Q: The target is a phosphotransferase from Hyalangium, possibly a single domain of it: EDRIAAVIDWEDAAVGDPLSDLACSRVELMCAYGEAAMEAFTAHYLRARGQAVDSEELALWELLVSSAALALMDRWGLEPRLEAARRSKTRVFLDRAAATLSRRDGR

The starting binder is a nanobody, numbered sequentially along its chain: EVQLQASGGGFVQPGGSLRLSCAASGSTSSLDVVGWFRQAPGKEREFVSAIISVVGTLSYYADSVKGRFTISRDNSKNTVYLQMNSLRAEDTATYYCAPAWALLLKRAPEYWGQGTQVTVSS

A model of the two together, with the target as the first chain:
Amino acid sequence: EDRIAAVIDWEDAAVGDPLSDLACSRVELMCAYGEAAMEAFTAHYLRARGQAVDSEELALWELLVSSAALALMDRWGLEPRLEAARRSKTRVFLDRAAATLSRRDGR
Amino acid sequence: EVQLQASGGGFVQPGGSLRLSCAASGSTSSLDVVGWFRQAPGKEREFVSAIISVVGTLSYYADSVKGRFTISRDNSKNTVYLQMNSLRAEDTATYYCAPAWALLLKRAPEYWGQGTQVTVSS
């Protein structure tokens, strides 16, 4: 059930901005199952899509959604230890996305 | 639940300046992440700038506006600003601000309210 709940957002990728949906799924999978599962999902998604993605545009959306998650996570009703763990993983994800964007800008 | 109101649009000549405002009533945590997007008629909504204050303050800009636009936050007024300088005809669009919940829960841009019109023309 938890694996199914984490995959539900995959269906939304076809309706709105597809990179925002991919970014949200990557953060959720990273938090729930770890990096290997998140990267396996990403590889599957890209094969099904049939097109490459702009890695800088994806990093931008990942930054936005991970930051939004941190801003709102206190409203999700998580147990304090679970919230702390999820915040830590989300922050690593945010920092990686920010680093990608900073290398592009040379700042 | 928190609604953001974008305002400050108007008519301006090329090379001119405008300052847009994105104001919230209520919780200031809704301003911890704010993104500006714009949409010209017949085009898809595009990213303009974002300010992120969840861990320190970071600002990001689309390449098309770097060096011309500046995003800032004034906590005492519960408002995020977008200072737009050296405006060009290509900046003509409806500008929308999106809070954290809109970025997560309603990722499609049509849920981001009415926006404020910026028209850059001679």

A: Every structure and every change in binding discussed here is a computer prediction, not an observation.

Q: What happens with V55Y and R107H? The binder's V55, in CDR2, rests against target R91, and its R107, in CDR3, forms a salt bridge with target D21.

A: This variant comes out behind the starting design in the prediction. Y55 hydrogen-bonds to target D95, but H107 finds no steady partner. The pose shifts, and binder F47 and V54 lose touch with target L64 and A71, respectively. Histidine is shorter than arginine and mostly uncharged, so the lost bridge may matter, as may the tyrosine's bulk.

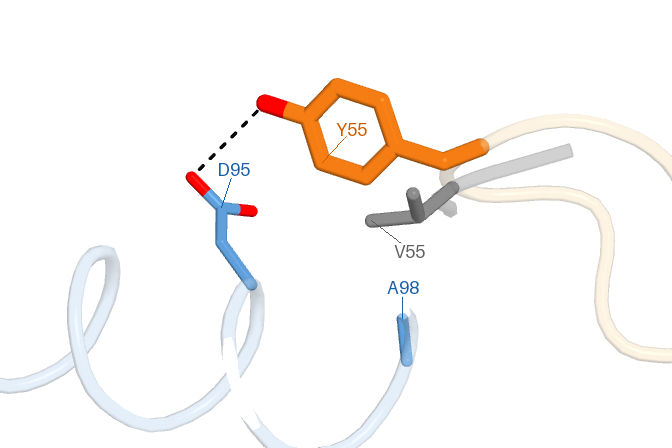
V55Y near target D95 and A98, with the old binder laid onto the new pose; the old side chain is gray, the new one orange and the target's residues blue. Only one of the repeated predictions is pictured each time, with dashes for its possible hydrogen bonds; the text follows the consensus of the predictions, so the two can differ.

Q: And D32G with L104F? Binder D32, in CDR1, only grazes target A71, while L104, in CDR3, lies against target V65, A68 and A69.

A: The pair falls far behind, with no reliable placement on the target. A rigid aromatic ring may not fit where leucine meets those small helix side chains, and glycine could loosen CDR1.

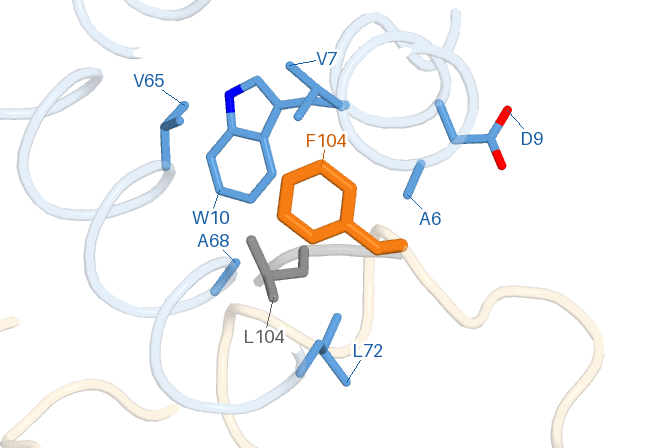
L104F with target W10, V65, A68 and L72.

Q: What about D32M with I52Y? Besides D32's faint contact with target A71, this involves I52 of CDR2, which sits against target L63 and S67.

A: Again the prediction puts the variant far behind, and its pose is uncertain. Tyrosine may be too large for the space isoleucine fills against the helix, though the methionine could also be responsible.

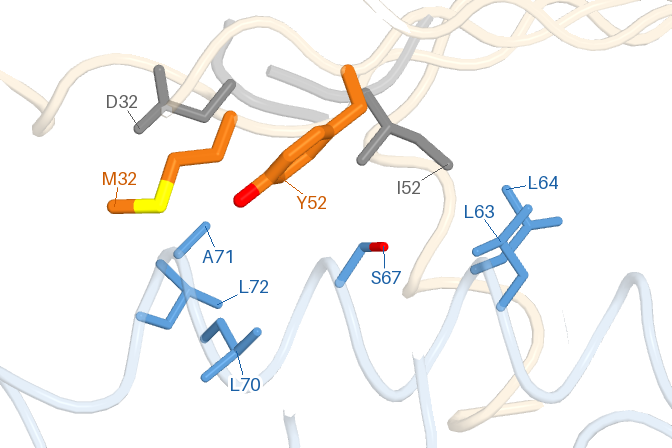
I52Y and D32M near target L63, S67 and A71, with the variant laid onto the earlier design's pose.

Q: Suppose the binder takes I52P and L104F, replacing the isoleucine on target L63 and S67 and the leucine on target V65, A68 and A69?

A: It trails by a wide margin, without a dependable binding mode. Proline removes a backbone hydrogen-bond donor and could distort the start of CDR2. L104F has now appeared in two large setbacks, but never alone.

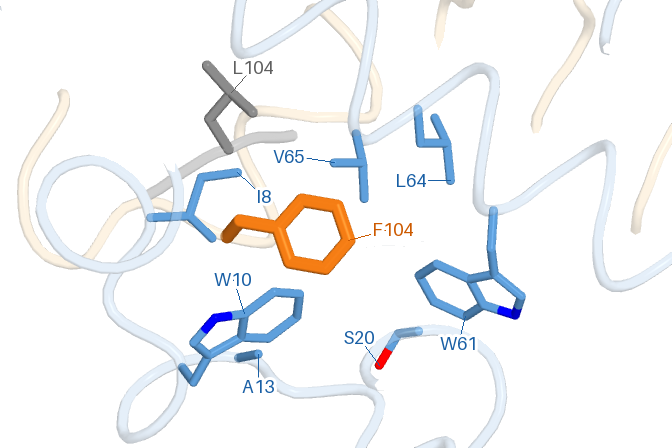
L104F with target W10, W61, L64 and V65.

Q: How do L103I and R107K fare in CDR3? L103 brushes target W61, L64 and V65, and R107 pairs with target D21.

A: They come out about level, so the starting sequence remains the working design. I103 settles against target L64, while K107 keeps the charge but holds no steady contact. Either the packing offsets the lost bridge or neither matters much here.

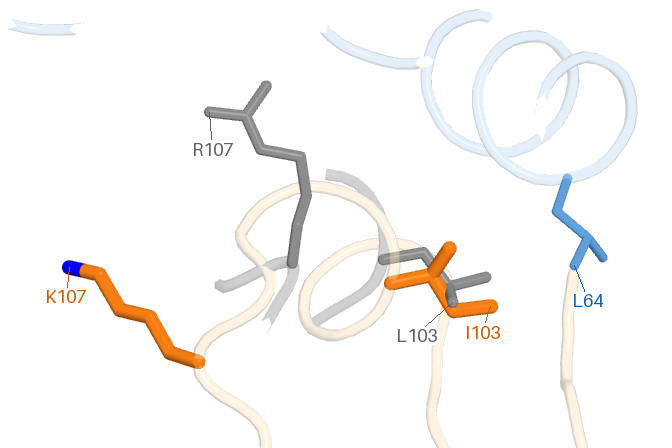
R107K and L103I with target L64, the old binder laid onto the new pose.

Q: What of S59W and W101Q? Binder S59, in CDR2, hardly reaches the target's R107, and binder W101, in CDR3, just skims target L72.

A: This variant comes out ahead, and both replacements enter the working design. Q101 rests against target L72, perhaps because its slimmer, flexible side chain fits there more easily than an indole ring. W59 has no steady target contact, so the contacts cannot explain any part it plays.

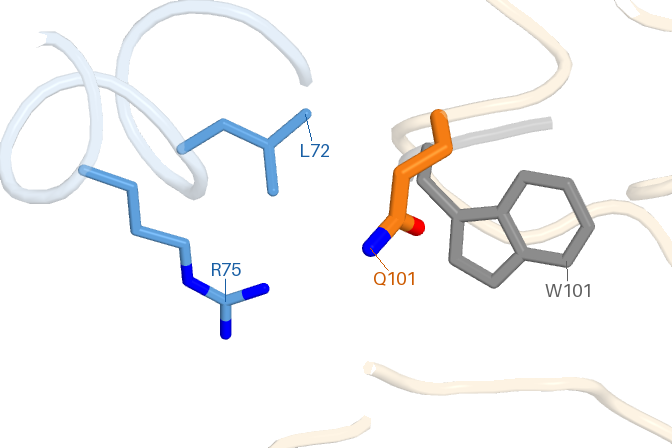
W101Q with target L72 and R75.

Q: From there, what do V55S and Q101F do? The binder's V55 now leans on target R91 and L94, and its Q101 on target L72.

A: They leave it far behind the working design. S55 hydrogen-bonds to target R91, but F101 scarcely meets target L72. Binder I52 also loses target S67, and V54 loses target A71. The hydrogen bond seems a poor exchange for nonpolar packing along CDR2, although the phenylalanine may share the cost.

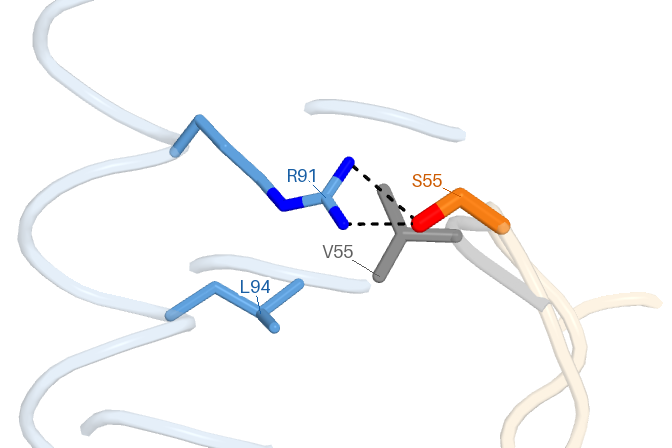
V55S with target R91 and L94.

Q: And D32A with K106L? Binder D32 only grazes target A71, and K106, in CDR3, lightly touches target D21 and C24.

A: The prediction places this one behind. A32 remains marginal, and L106 lies against target S20. Binder K66 no longer sits close to the like-charged target R104, which ought to help, so the contacts do not readily explain the decline. Removing a positive charge near target D21 is one possible cost.

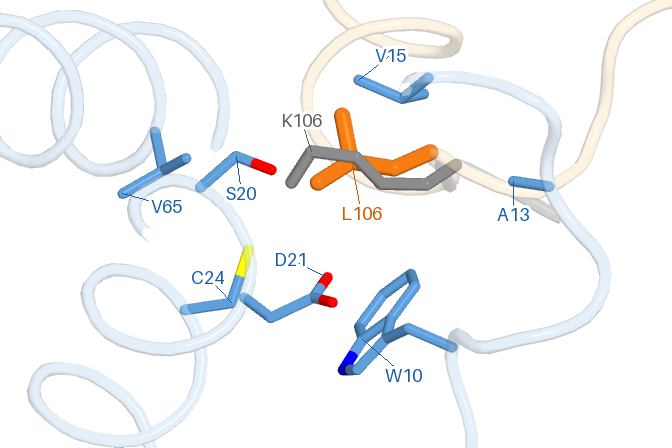
K106L with target S20, D21, C24 and V65.

Q: What if I52P comes with L104I? In the working design, I52 contacts target L63 and S67, and L104 contacts target V65 and A68.

A: The variant ends up far behind, and no trustworthy pose emerges. Isoleucine is as hydrophobic as leucine but branches nearer the backbone, which might spoil the fit. The proline could equally account for the whole result.

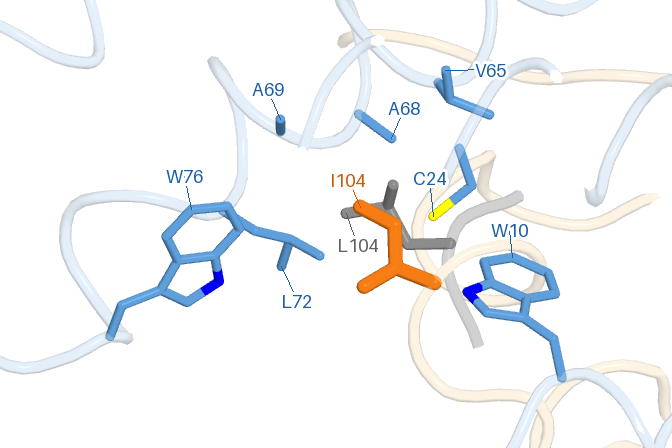
L104I with target V65, A68, A69 and L72.

Q: How about I52S and V54T, both in CDR2? I52 covers target L63 and S67, and V54 covers target S67, L70 and A71.

A: Together they drop far behind, with the binder's position left in doubt. Serine removes much of the isoleucine's bulk, and threonine swaps a methyl for a hydroxyl. This largely nonpolar helix face probably offers little in return for burying polar groups.

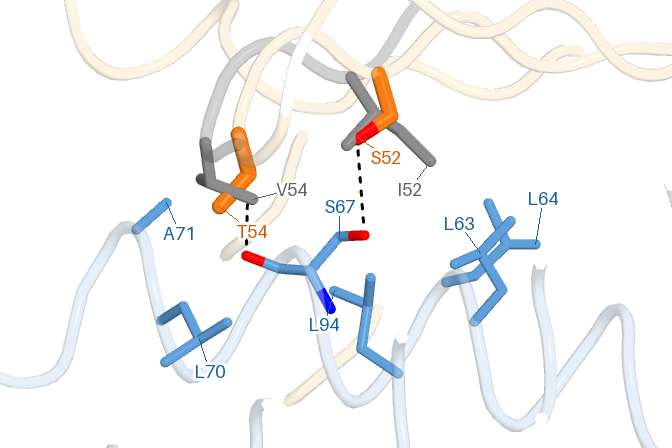
V54T and I52S with target L63, S67, L70 and A71.

Q: What happens with L105W and K106R in CDR3? L105 has no steady partner on the target, and K106 only brushes target D21 and C24.

A: The pair moves ahead and is carried into the working design. W105 reaches target L72. R106 forms a salt bridge with target D21, hydrogen-bonds to the side chain and backbone of target S20, and lies against that serine and target W61. Arginine's broad guanidinium group plausibly suits this polar patch, but the tryptophan's new packing could matter as much.

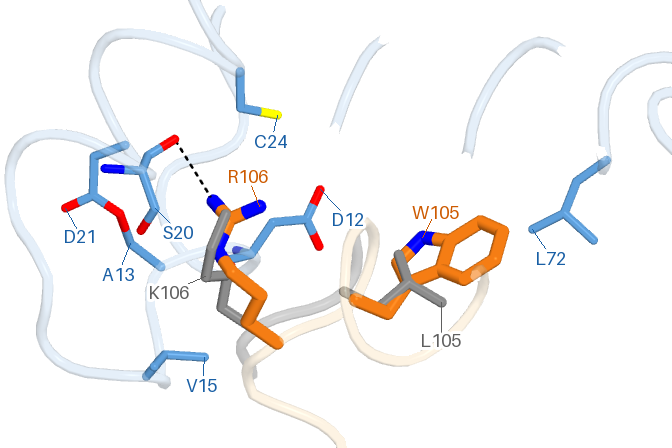
K106R and L105W with target S20, D21, C24 and L72.

Q: Then what about A100P with R106T? Binder A100, in CDR3, touches target A68 and L72, and R106 has those contacts with target S20, D21 and W61.

A: This also comes out ahead, and both replacements are kept. P100 adds target A71 to the alanine's partners. T106 retains only target W61, and binder W105 leaves target L72, but binder R107 now bridges to target D17 as well as D21. Proline may stiffen the loop while filling more space, and the smaller threonine may give its neighbor room. Evidently the R106 network is dispensable in this setting.

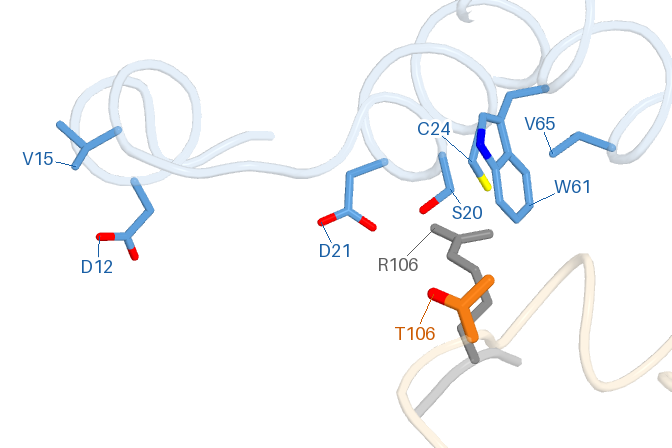
R106T with target S20, D21, W61 and V65.

Q: How do P100M and Q101M compare? The binder's proline sits on target A68, A71 and L72, and its glutamine on target L72.

A: They land far behind, with no convincing arrangement of the complex. Methionine is long and flexible, so at position 100 it may both crowd the helix and relax the loop. Its effect cannot be separated from that of M101.

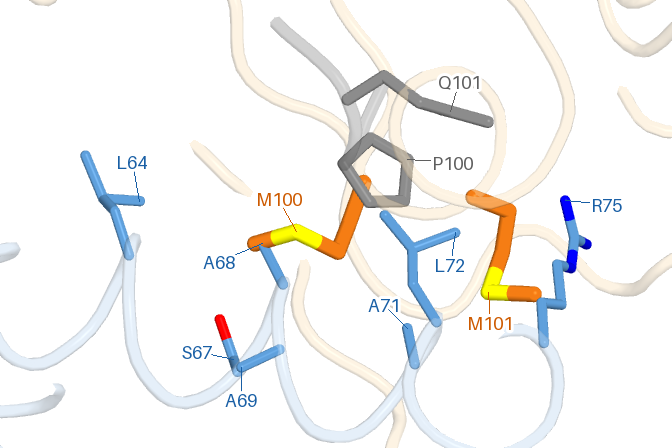
P100M and Q101M near target A68, A71 and L72, with the variant laid onto the earlier design's pose.

Q: And P100L with L104M? P100 meets target A68, A71 and L72, while L104 meets target V65 and A68.

A: Here too the prediction shows a large setback and an unresolved pose. Both new side chains are nonpolar, which suggests that shape matters beyond hydrophobicity. Leucine may be too big at 100, or methionine a poor match at 104.

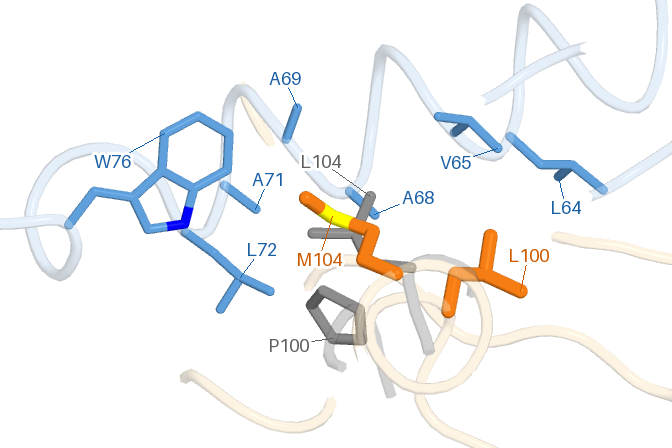
L104M and P100L with target V65, A68, A71 and L72.

Q: What do V33E and I52L give? Binder V33, in CDR1, rests on target S67, and I52 on target L63 and S67.

A: The variant comes out far behind and cannot be placed with confidence. Glutamate would likely bury a charge against the helix with nothing to balance it. The leucine is a milder replacement, though its different branching could contribute.

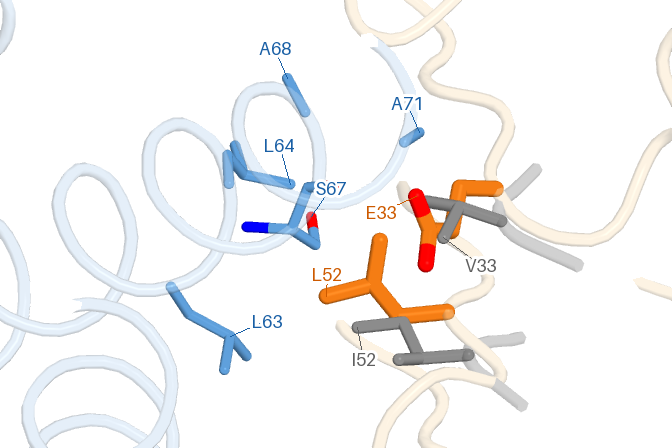
I52L and V33E with target L63, S67 and A68.

Q: What about Q101W and R107K? Binder Q101 touches target L72, and binder R107 bridges to target D17 and D21.

A: This pair comes out behind. W101 still contacts target L72, while K107 keeps target D21 but loses D17. Lysine's compact charged tip may span the aspartates less well than arginine's. However, R107K was part of a level result earlier, so the returning tryptophan may be responsible instead.

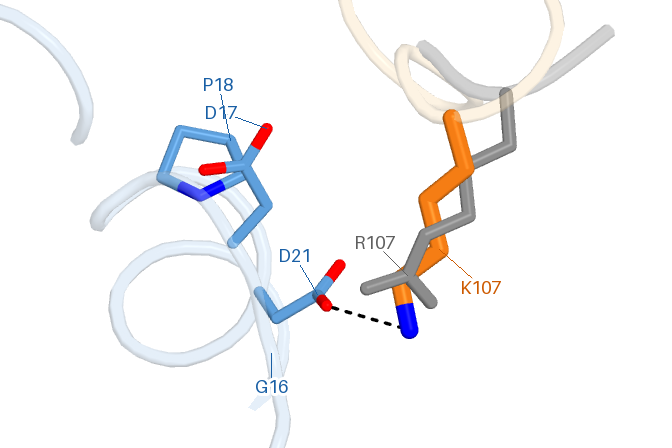
R107K with target D17, P18 and D21.

Q: And V33G with T106R, where the binder's valine touches target S67 and its threonine touches target W61?

A: It falls far behind, and the pose is unreliable. Glycine could leave a gap and loosen CDR1. Arginine at 106 belonged to an earlier gain, which points toward the glycine, though the loop has since acquired P100 and may no longer accommodate arginine.

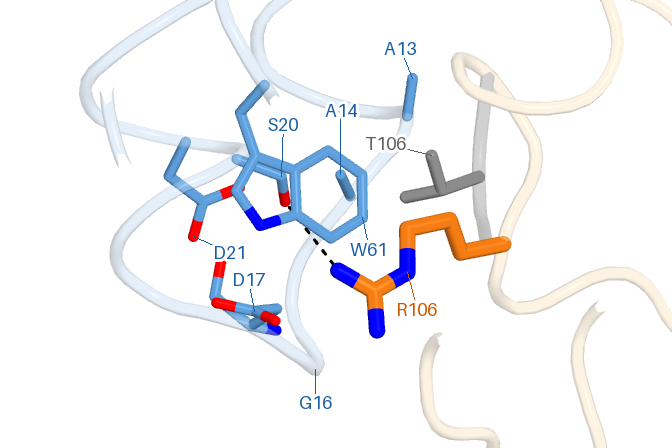
T106R with target D17, S20, D21 and W61.

Q: Which design is best overall?

A: The working design reached with A100P and R106T. Relative to the start it carries S59W, A100P, W101Q, L105W and K106T, and it comes out far ahead in the prediction, with a confidently modelled interface.

Its sequence is: EVQLQASGGGFVQPGGSLRLSCAASGSTSSLDVVGWFRQAPGKEREFVSAIISVVGTLWYYADSVKGRFTISRDNSKNTVYLQMNSLRAEDTATYYCAPPQALLWTRAPEYWGQGTQVTVSS

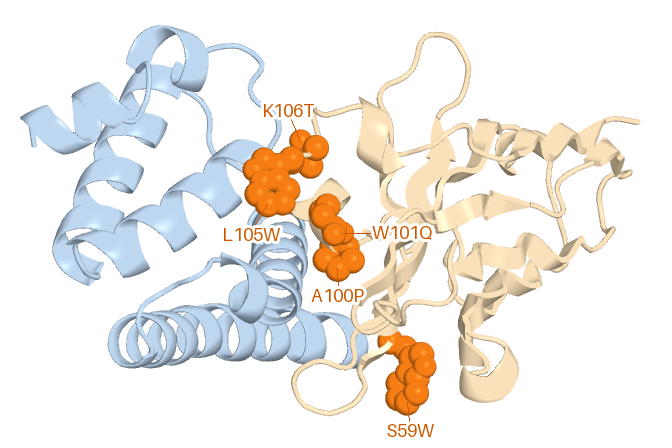
The whole final complex, with the target pale blue, the binder pale orange and the side chains that differ from the start as orange spheres.

Q: What does this target want from a binder?

A: The predictions favor closely fitted nonpolar side chains along the target helix from L60 to L72. Binder V33, I52 and V54 gather around target S67, while P100, L103 and L104 surround target A68. Position 100 seems to need something compact, and glutamine at 101 reaches target L72. From the framework, F37 meets target W61, F47 meets target L60 and L64, and Y60 meets target L63 and L101. Binder V55 adds packing on target R91 and L94.

Around that core, the favored design has complementary charges: binder R107 with target D17 and D21, binder D63 with target R104, and binder K66 with target D105, although K66 also sits near target R104. A small threonine at binder 106 rests on target W61. Binder W59 and W105 have no steady target contact in the final model, so their value is unclear.

The predictions argue against charge or glycine at binder 33, long side chains at 100, aromatic rings at 101, and trading CDR2's nonpolar packing for hydroxyl groups. Every variant that replaces binder I52 or L104 falls far behind, even with a similar side chain. Since all replacements come in pairs, these preferences are inferences about each position.